# Design review: a minibinder for a halobacterial LysM protein

The target is a LysM peptidoglycan-binding domain-containing protein from Halobacteria.

Target sequence: MSEDTREYYDTLVEEEDSPFYDVQRKDLFMFAVGYGRKRAGRVPNSGRHALFNQSSLTEQQEWIIKSVAVYEERDPQVLRDEKLVYKIAREYANGGVEELHSQYVKPGDTLSEITTDIIQMGQGSISSE

Starting binder sequence: SKELEKLAKKLEKEAKKLAKKFEKAKKNGDPDADDIGDELIETLAKLAETGLITYITKFAMGALLKKQPGASEKLFFIFFN

This is the structural model for those sequences.
Amino acid sequence: MSEDTREYYDTLVEEEDSPFYDVQRKDLFMFAVGYGRKRAGRVPNSGRHALFNQSSLTEQQEWIIKSVAVYEERDPQVLRDEKLVYKIAREYANGGVEELHSQYVKPGDTLSEITTDIIQMGQGSISSE
Amino acid sequence: SKELEKLAKKLEKEAKKLAKKFEKAKKNGDPDADDIGDELIETLAKLAETGLITYITKFAMGALLKKQPGASEKLFFIFFN
């Protein structure tokens, strides 16, 4: 049984105690893609409603989700398939936002937990200078 | 950090270049198309990692600065140690 992920976005951006309070939904989406890829996994779409217009992503944001899709499929021809690119990104964002919402509603310090996850992601990716 | 942003931008530019080269090679039946495709996959794998972490880091620092005084100092120590 899956919940409508739209309500997860609403809770996270509208509640003053949330680390994502007053954040644009498209920016939370991009964060959730990354968080979902690292911490959660893909969750299929359970609804038909768009969270935001696809054209509102910047070129940099679009290349990031394209790169996620190509890495997932291991096939560069995925770049031709805009629907698949956005499907993969939305599914990772669904997993990420579901996990973020789950952490937010539990007793505890959501900001500290997310900070710890970001540290671990950064340590795994930062080259020595 | 700034260095992650520079790397992400460089990888984006390289990915665009390789994508054009791959499309041309596929269209022409070039025997090198598979090798170009492999290079594109590798470049995009690096972009996915670098770009998402750069984006997440910039966002988290902004959100933390709004919520907790001194949070940027914590992230600075964590990120650069």

Every structure described here, and every gain, loss or lack of change, is computed rather than measured.

## The middle of the binder's second helix

Step 1 makes the substitutions I53V and F59K. The binder's Ile53 only grazes target Met121, Gly122 and Ser125, while its Phe59 rests against target Phe20, Val23 and Phe31. The variant is a far poorer predicted binder than the starting design, which remains the current lead. It cannot be placed reliably on the target. A charged lysine probably suits that nonpolar cluster badly, though the valine may contribute.

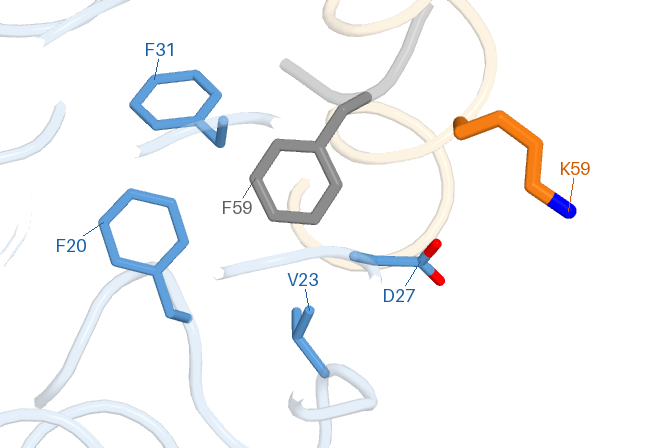
F59K beside target Phe20, Val23, Asp27 and Phe31, with the old side chain in gray, the new one in orange and target residues in blue. These views use one predicted model apiece and draw its polar contacts as dashes; a bond that most other predictions lack is treated as absent in the text.

Step 2 combines L52K with Y55F. Binder Leu52 lies against target Gly34, Ile64 and Val68, and binder Tyr55 touches target Met30 and hydrogen bonds to Asp27 and Gln61. The result is a much poorer predicted binder, with no dependable bound structure. Either substitution could be responsible: lysine brings charge to a hydrophobic surface, and phenylalanine lacks tyrosine's hydrogen-bonding hydroxyl.

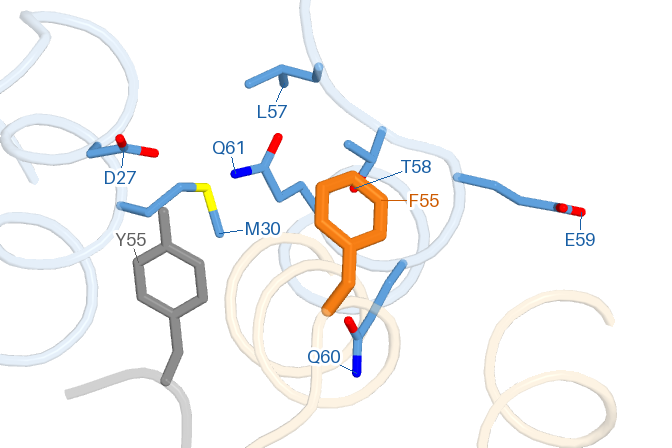
Y55F, with the variant laid onto the earlier design's pose, near target Asp27, Met30 and Gln61.

Step 3 pairs A48I with F59K. Binder Ala48 sits against target Ser67 and Val68, with a backbone hydrogen bond to the serine, and binder Phe59 meets the cluster around target Phe31. This is also a far poorer predicted binder, and its position is uncertain. Isoleucine may crowd a close approach between helices, but F59K could account for the loss by itself.

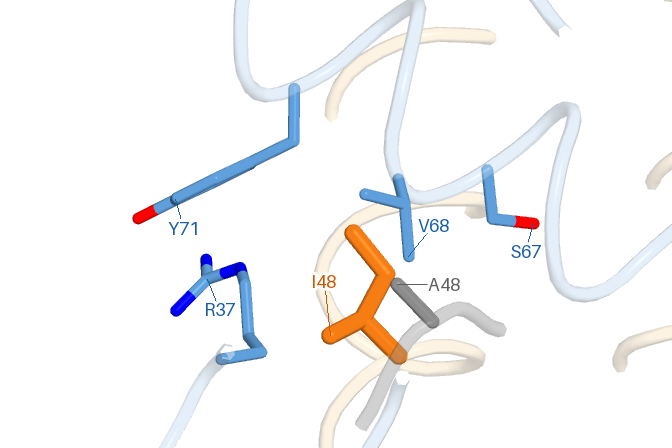
A48I among target Arg37, Ser67, Val68 and Tyr71.

In step 4 the substitutions are E49Q and Y55K. Binder Glu49 forms salt bridges with target Arg37 and Lys38 and a hydrogen bond with Ser125, while binder Tyr55 reaches target Asp27, Met30 and Gln61. The pair gives a poorer predicted binder, with no trustworthy model of its contacts. Glutamine gives up the charge needed for salt bridges and lysine gives up the aromatic ring, and this step alone cannot separate the two effects.

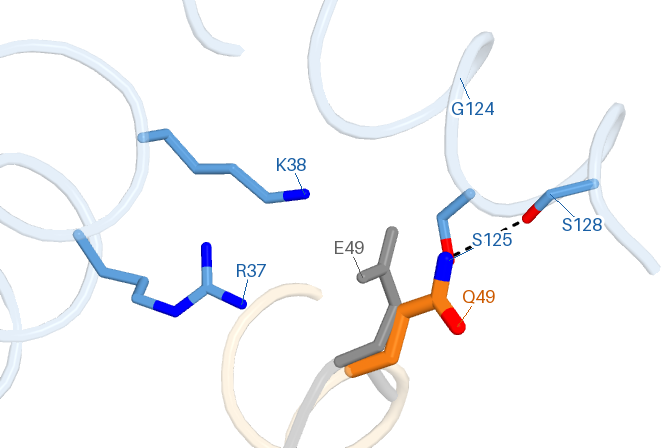
E49Q near target Arg37, Lys38 and Ser125.

Step 5 reverses the charge of that salt-bridging glutamate with E49K and adds I78L in the third helix, where binder Ile78 touches target Ile119. Predicted binding is about the same, so the starting design stays the current lead. Binder Leu78 keeps the contact with target Ile119, whereas binder Lys49 finds no lasting partner. The salt bridges therefore seem dispensable, which makes Y55K the likelier cause of the loss in step 4.

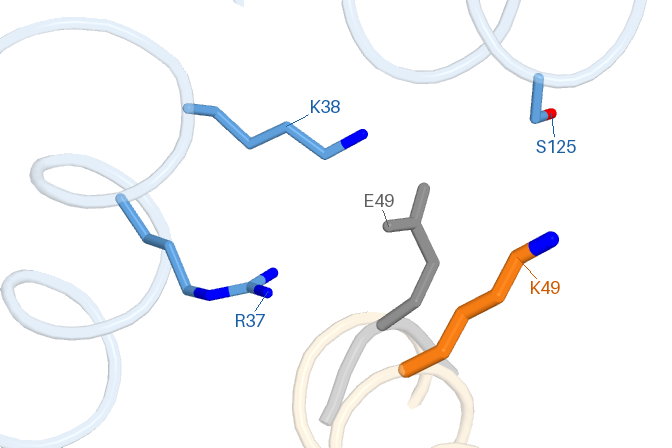
E49K with target Arg37, Lys38 and Ser125.

Step 6 introduces I53M and I56L. Binder Ile53 is at the fringe of the interface near target Met121, and binder Ile56 contacts target Phe31, Gly34 and Ile118. The variant is a far better predicted binder and becomes the current lead, so both substitutions carry forward. Binder Met53 now settles against target Met121, while binder Leu56 keeps the isoleucine's partners and adds target Tyr35. Both new residues favor a helix more than β-branched isoleucine does, and they may also fit the surface better. Neither can be credited alone.

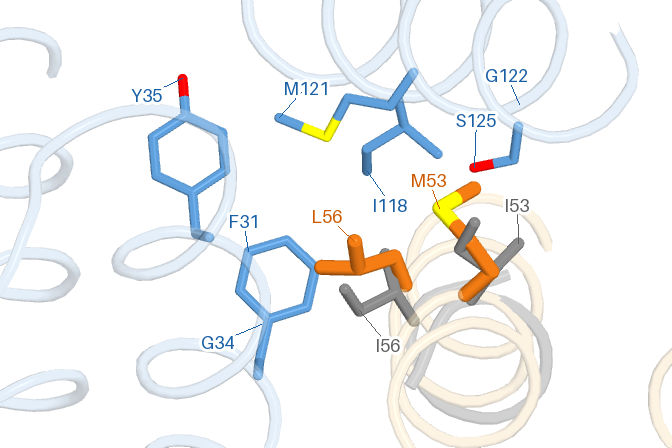
I56L and I53M against target Phe31, Gly34, Tyr35, Ile118 and Met121.

Step 7 applies Y55K and F79L to the new lead. Here binder Tyr55 lies against target Met30, Gln61 and Ile64 and hydrogen bonds to the glutamine, and binder Phe79 touches target Ile119. A far poorer predicted binder results, with no well-defined placement, and both substitutions are dropped. As in step 4, losing the tyrosine's packing and hydrogen bond is a plausible cause, although F79L may add to the cost.

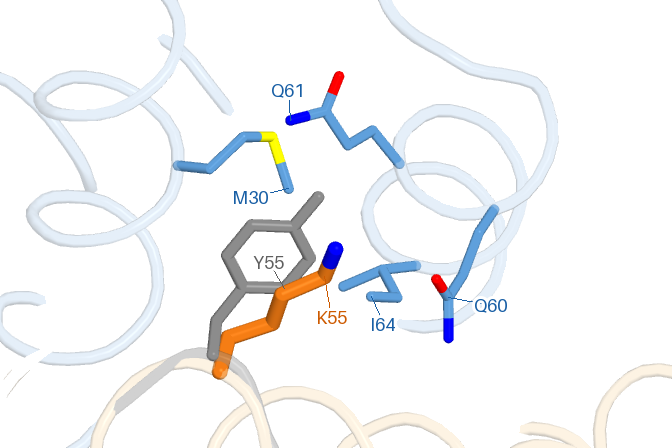
Y55K beside target Met30, Gln60, Gln61 and Ile64.

## The end of the second helix and the periphery

Step 8 makes K67M and Q68F. Binder Lys67 leans on target Leu111, and binder Gln68, in the following loop, has no consistent contact in the current lead. This design is a better predicted binder and takes over as the lead with both substitutions. Binder Met67 spans target Leu111, Ser112 and Thr115, while binder Phe68 has no regular partner. Binder Phe59 also gains target Leu111 and Ile118, and binder Ala60 gains Ile118 too. The pair may help seat this end of the helix more closely.

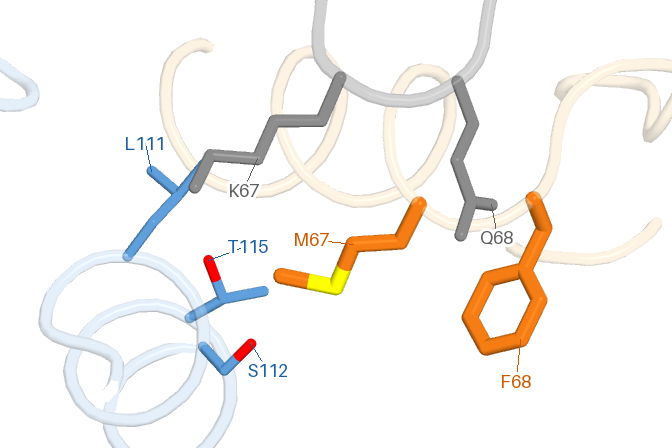
K67M and Q68F, with the old binder laid onto the new pose, near target Leu111, Ser112 and Thr115.

Step 9 tests K21E in the first helix and G62L in the second. Neither Lys21 nor Gly62 of the binder is in sustained contact with the target. The variant is a poorer predicted binder and is set aside. The new side chains do not engage the target either, and binder Ala63 loses touch with target Thr115. The contacts offer no clear explanation.

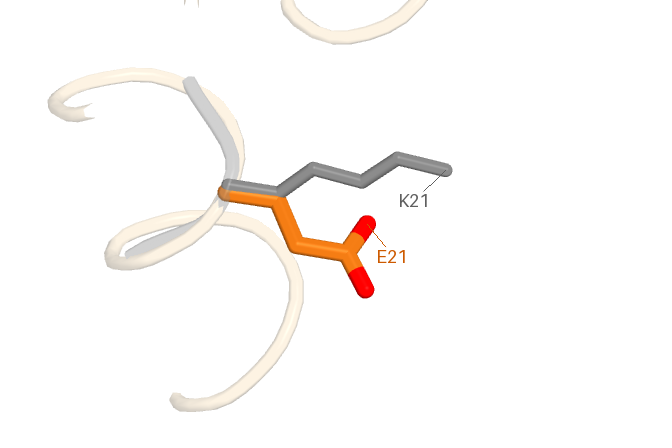
K21E, with no target residue close enough to be drawn.

## The surface around target Trp63 and Pro76

Step 10 brings together L7K and L44A. Binder Leu7 has no stable target contact, whereas binder Leu44 meets target Trp63, Ser67, Val70 and Leu79. The outcome is a better predicted binder, and both substitutions join the current lead. Binder Ala44 keeps only target Ser67 and Val70, and binder Ala19 now reaches target Trp63. On the binder, Ala48 loses its backbone hydrogen bond, Glu49 its bridge to target Arg37, and Leu52 its contact with target Val68. These changes do not readily explain a gain. A smaller residue may let the helices settle differently, or the new lysine may benefit the binder itself.

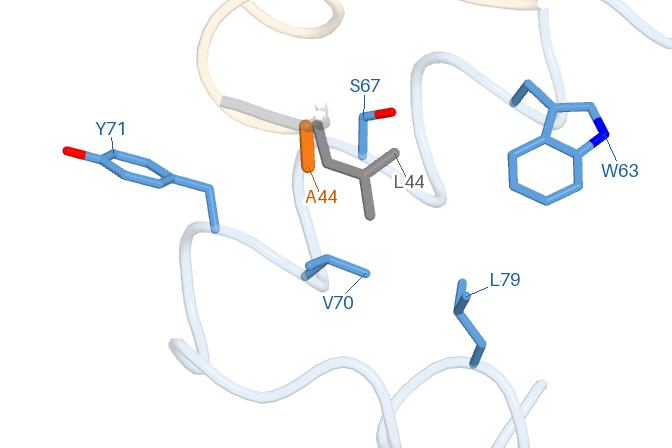
L44A among target Trp63, Ser67, Val70, Tyr71 and Leu79.

Step 11 tries K26D and L40F. Binder Lys26 just brushes target Gln77 and Arg80, and binder Leu40 rests on target Pro76. The variant is a comparable predicted binder, so the lead is unchanged. Binder Asp26 hydrogen bonds to target Gln77 and forms a salt bridge with Arg80, and binder Phe40 covers target Val70, Pro76 and Leu79. Meanwhile binder Ala15 loses target Trp63. The added polar contacts may do little more than replace interactions with water.

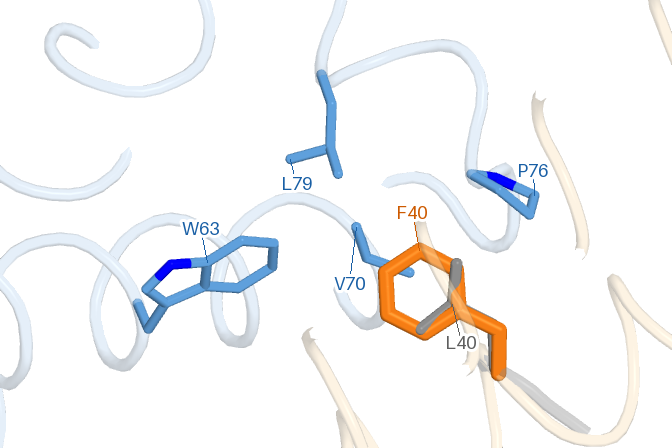
L40F beside target Trp63, Val70, Pro76 and Leu79.

## The surface around target Phe31 and its flanks

Step 12 combines A15V with L56T. Binder Ala15 touches target Trp63, and binder Leu56 lies among target Phe31, Gly34, Tyr35 and Ile118. Predicted binding hardly moves, and neither substitution is kept. Binder Val15 retains the tryptophan, and binder Thr56 touches target Phe31 and Met121. Binder Phe59 loses target Pro19, Leu111 and Ile114, but new contacts from binder Glu12, Ile41 and Leu47 may compensate. Leucine appears not to be essential at binder position 56.

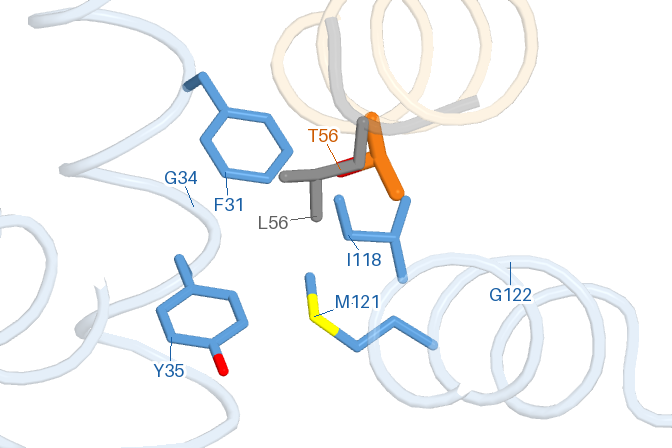
L56T near target Phe31, Gly34, Tyr35, Ile118 and Met121.

Step 13 makes G51L and Y55I. Binder Gly51 scarcely reaches target Ile64, while binder Tyr55 contacts target Met30 and hydrogen bonds to Gln61. Compared with the current lead, this is a far poorer predicted binder. Binder Leu51 meets target Gln60 and Ile64, and binder Ile55 touches target Phe31 in place of the tyrosine's partners. Binder Glu12, Ala19 and Phe59 also lose some packing. Removing the tyrosine is again a likely cause, though bulk in place of glycine could also push the helices apart.

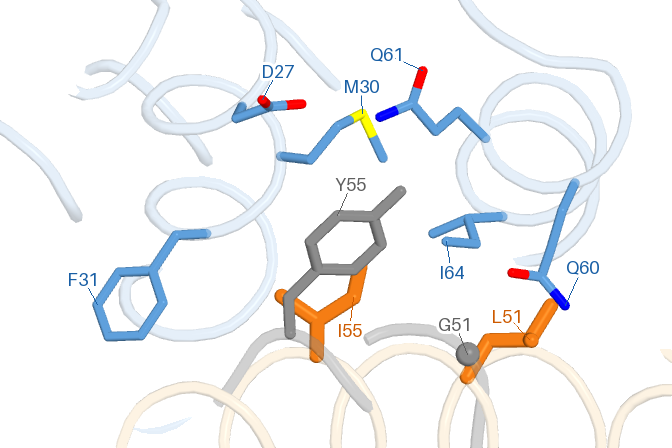
Y55I and G51L with target Met30, Phe31, Gln60, Gln61 and Ile64.

Step 14 pairs A15V with M67N. Binder Ala15 sits by target Trp63, and binder Met67 by target Leu111 and Ser112. The variant is neither a better nor a poorer predicted binder, and the lead stands. Binder Asn67 retains only target Leu111. Nearby, binder Ala63 and Leu64 lose some packing, while binder Ile41 and Leu47 gain some. Unless the valine masks a loss, position 67 does not need a hydrophobic side chain, which cautions against attributing step 8 to methionine's contacts.

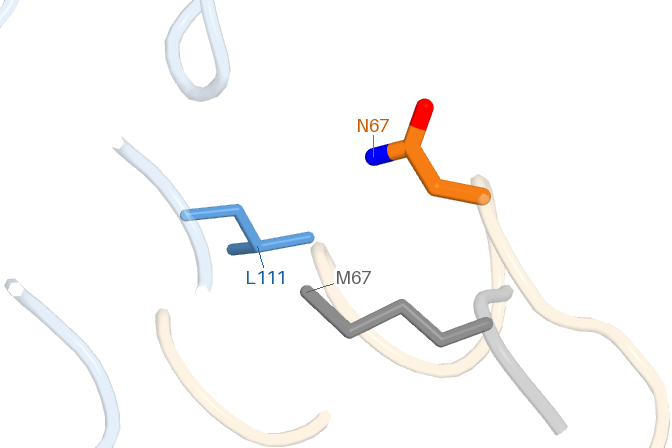
M67N, with the old binder laid onto the new pose, beside target Leu111.

Step 15 introduces K16Q and L56S. Binder Lys16 forms a salt bridge with target Glu59 and lies along Trp63, and binder Leu56 occupies its site by target Phe31 and Tyr35. The result is a similar predicted binder and is not carried forward. Binder Gln16 hydrogen bonds to target Glu59 and keeps Trp63, while binder Ser56 touches target Phe31 and Met121. Binder Phe59 sheds the same contacts as in step 12, perhaps offset by added packing from binder Leu52 and Tyr55. A small, uncharged polar residue again seems tolerated at position 56.

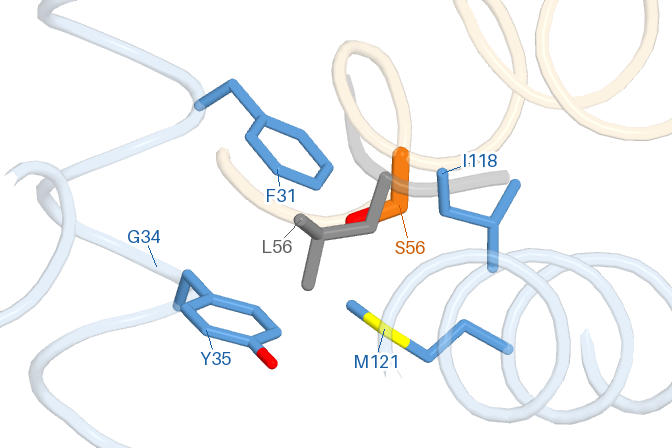
L56S among target Phe31, Gly34, Tyr35, Ile118 and Met121.

Step 16 tests L52K with A63V. Binder Leu52 contacts target Val33, Gly34 and Ile64, and binder Ala63 contacts target Leu111 and Thr115. The pair yields a much poorer predicted binder, for which no reliable complex emerges. Together with step 2, this suggests that the nonpolar site around binder position 52 cannot accommodate lysine, though crowding by valine is not excluded.

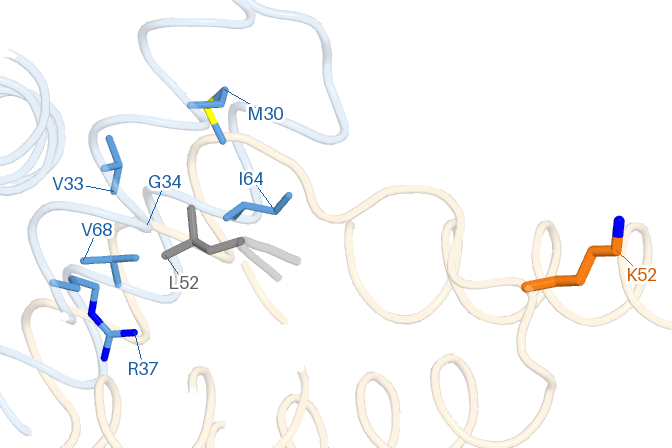
L52K, with the variant laid onto the earlier design's pose, near target Val33, Gly34, Ile64 and Val68.

Step 17 makes K9Q and F80M on the binder's flanking helices. Binder Lys9 only skims target Gln60, and binder Phe80 rests against target Ile119. Predicted binding is essentially level, leaving the current lead in place. Binder Gln9 stays marginal, binder Met80 merely grazes target Gly122, and binder Glu49 regains its bridge to target Arg37. The ring at binder position 80 probably contributes little.

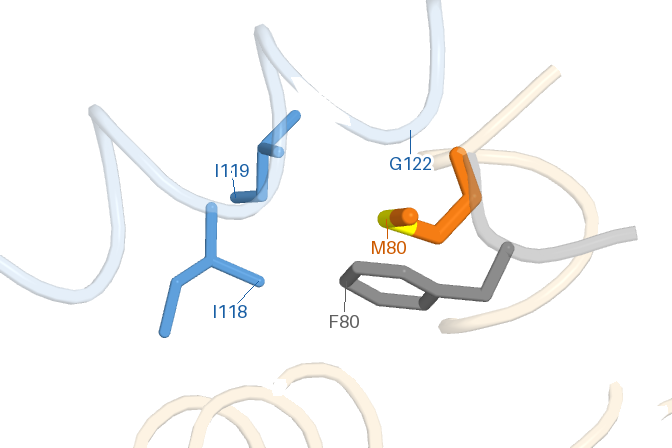
F80M, with the old binder laid onto the new pose, near target Ile118, Ile119 and Gly122.

## The interface as a whole

The best design overall is the lead from step 10, which carries L7K, L44A, I53M, I56L, K67M and Q68F. It is a far better predicted binder than the start, and its interface is modelled with confidence.

Final binder sequence: SKELEKKAKKLEKEAKKLAKKFEKAKKNGDPDADDIGDELIETAAKLAETGLMTYLTKFAMGALLKMFPGASEKLFFIFFN

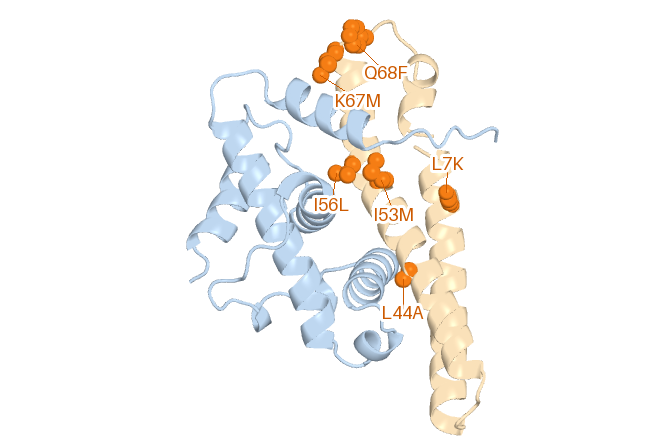
The whole final complex, with the target in pale blue, the binder in pale orange and the side chains that differ from the start as orange spheres.

The predictions favor a largely nonpolar face on the binder's second helix, centered on Leu52, Tyr55 and Phe59. Position 52 suits an aliphatic side chain against target Val33, Gly34 and Ile64. Position 55 suits tyrosine, which both covers target Met30 and hydrogen bonds to Gln61. Position 59 suits a large hydrophobic residue beside target Phe20 and Phe31. These assignments are inferences, since all substitutions come in pairs.

Around that center, the predictions favor binder Met53 with Leu56, the pair behind the largest gain, along with Met67 with Phe68 and Lys7 with Ala44. Binder positions 56 and 67 also tolerate smaller polar residues. Variants that add or remove salt bridges at binder positions 16, 26 and 49 can leave predicted binding unchanged, so charge pairing seems secondary.

The changes to avoid are lysine at binder position 52 or 59 and replacement of Tyr55, since every such variant tried is a poorer predicted binder. Larger residues at binder Ala48, Gly51, Gly62 and Ala63 also appear only in poorer predicted binders, so small side chains are the cautious choice there, although the accompanying substitutions may explain those losses.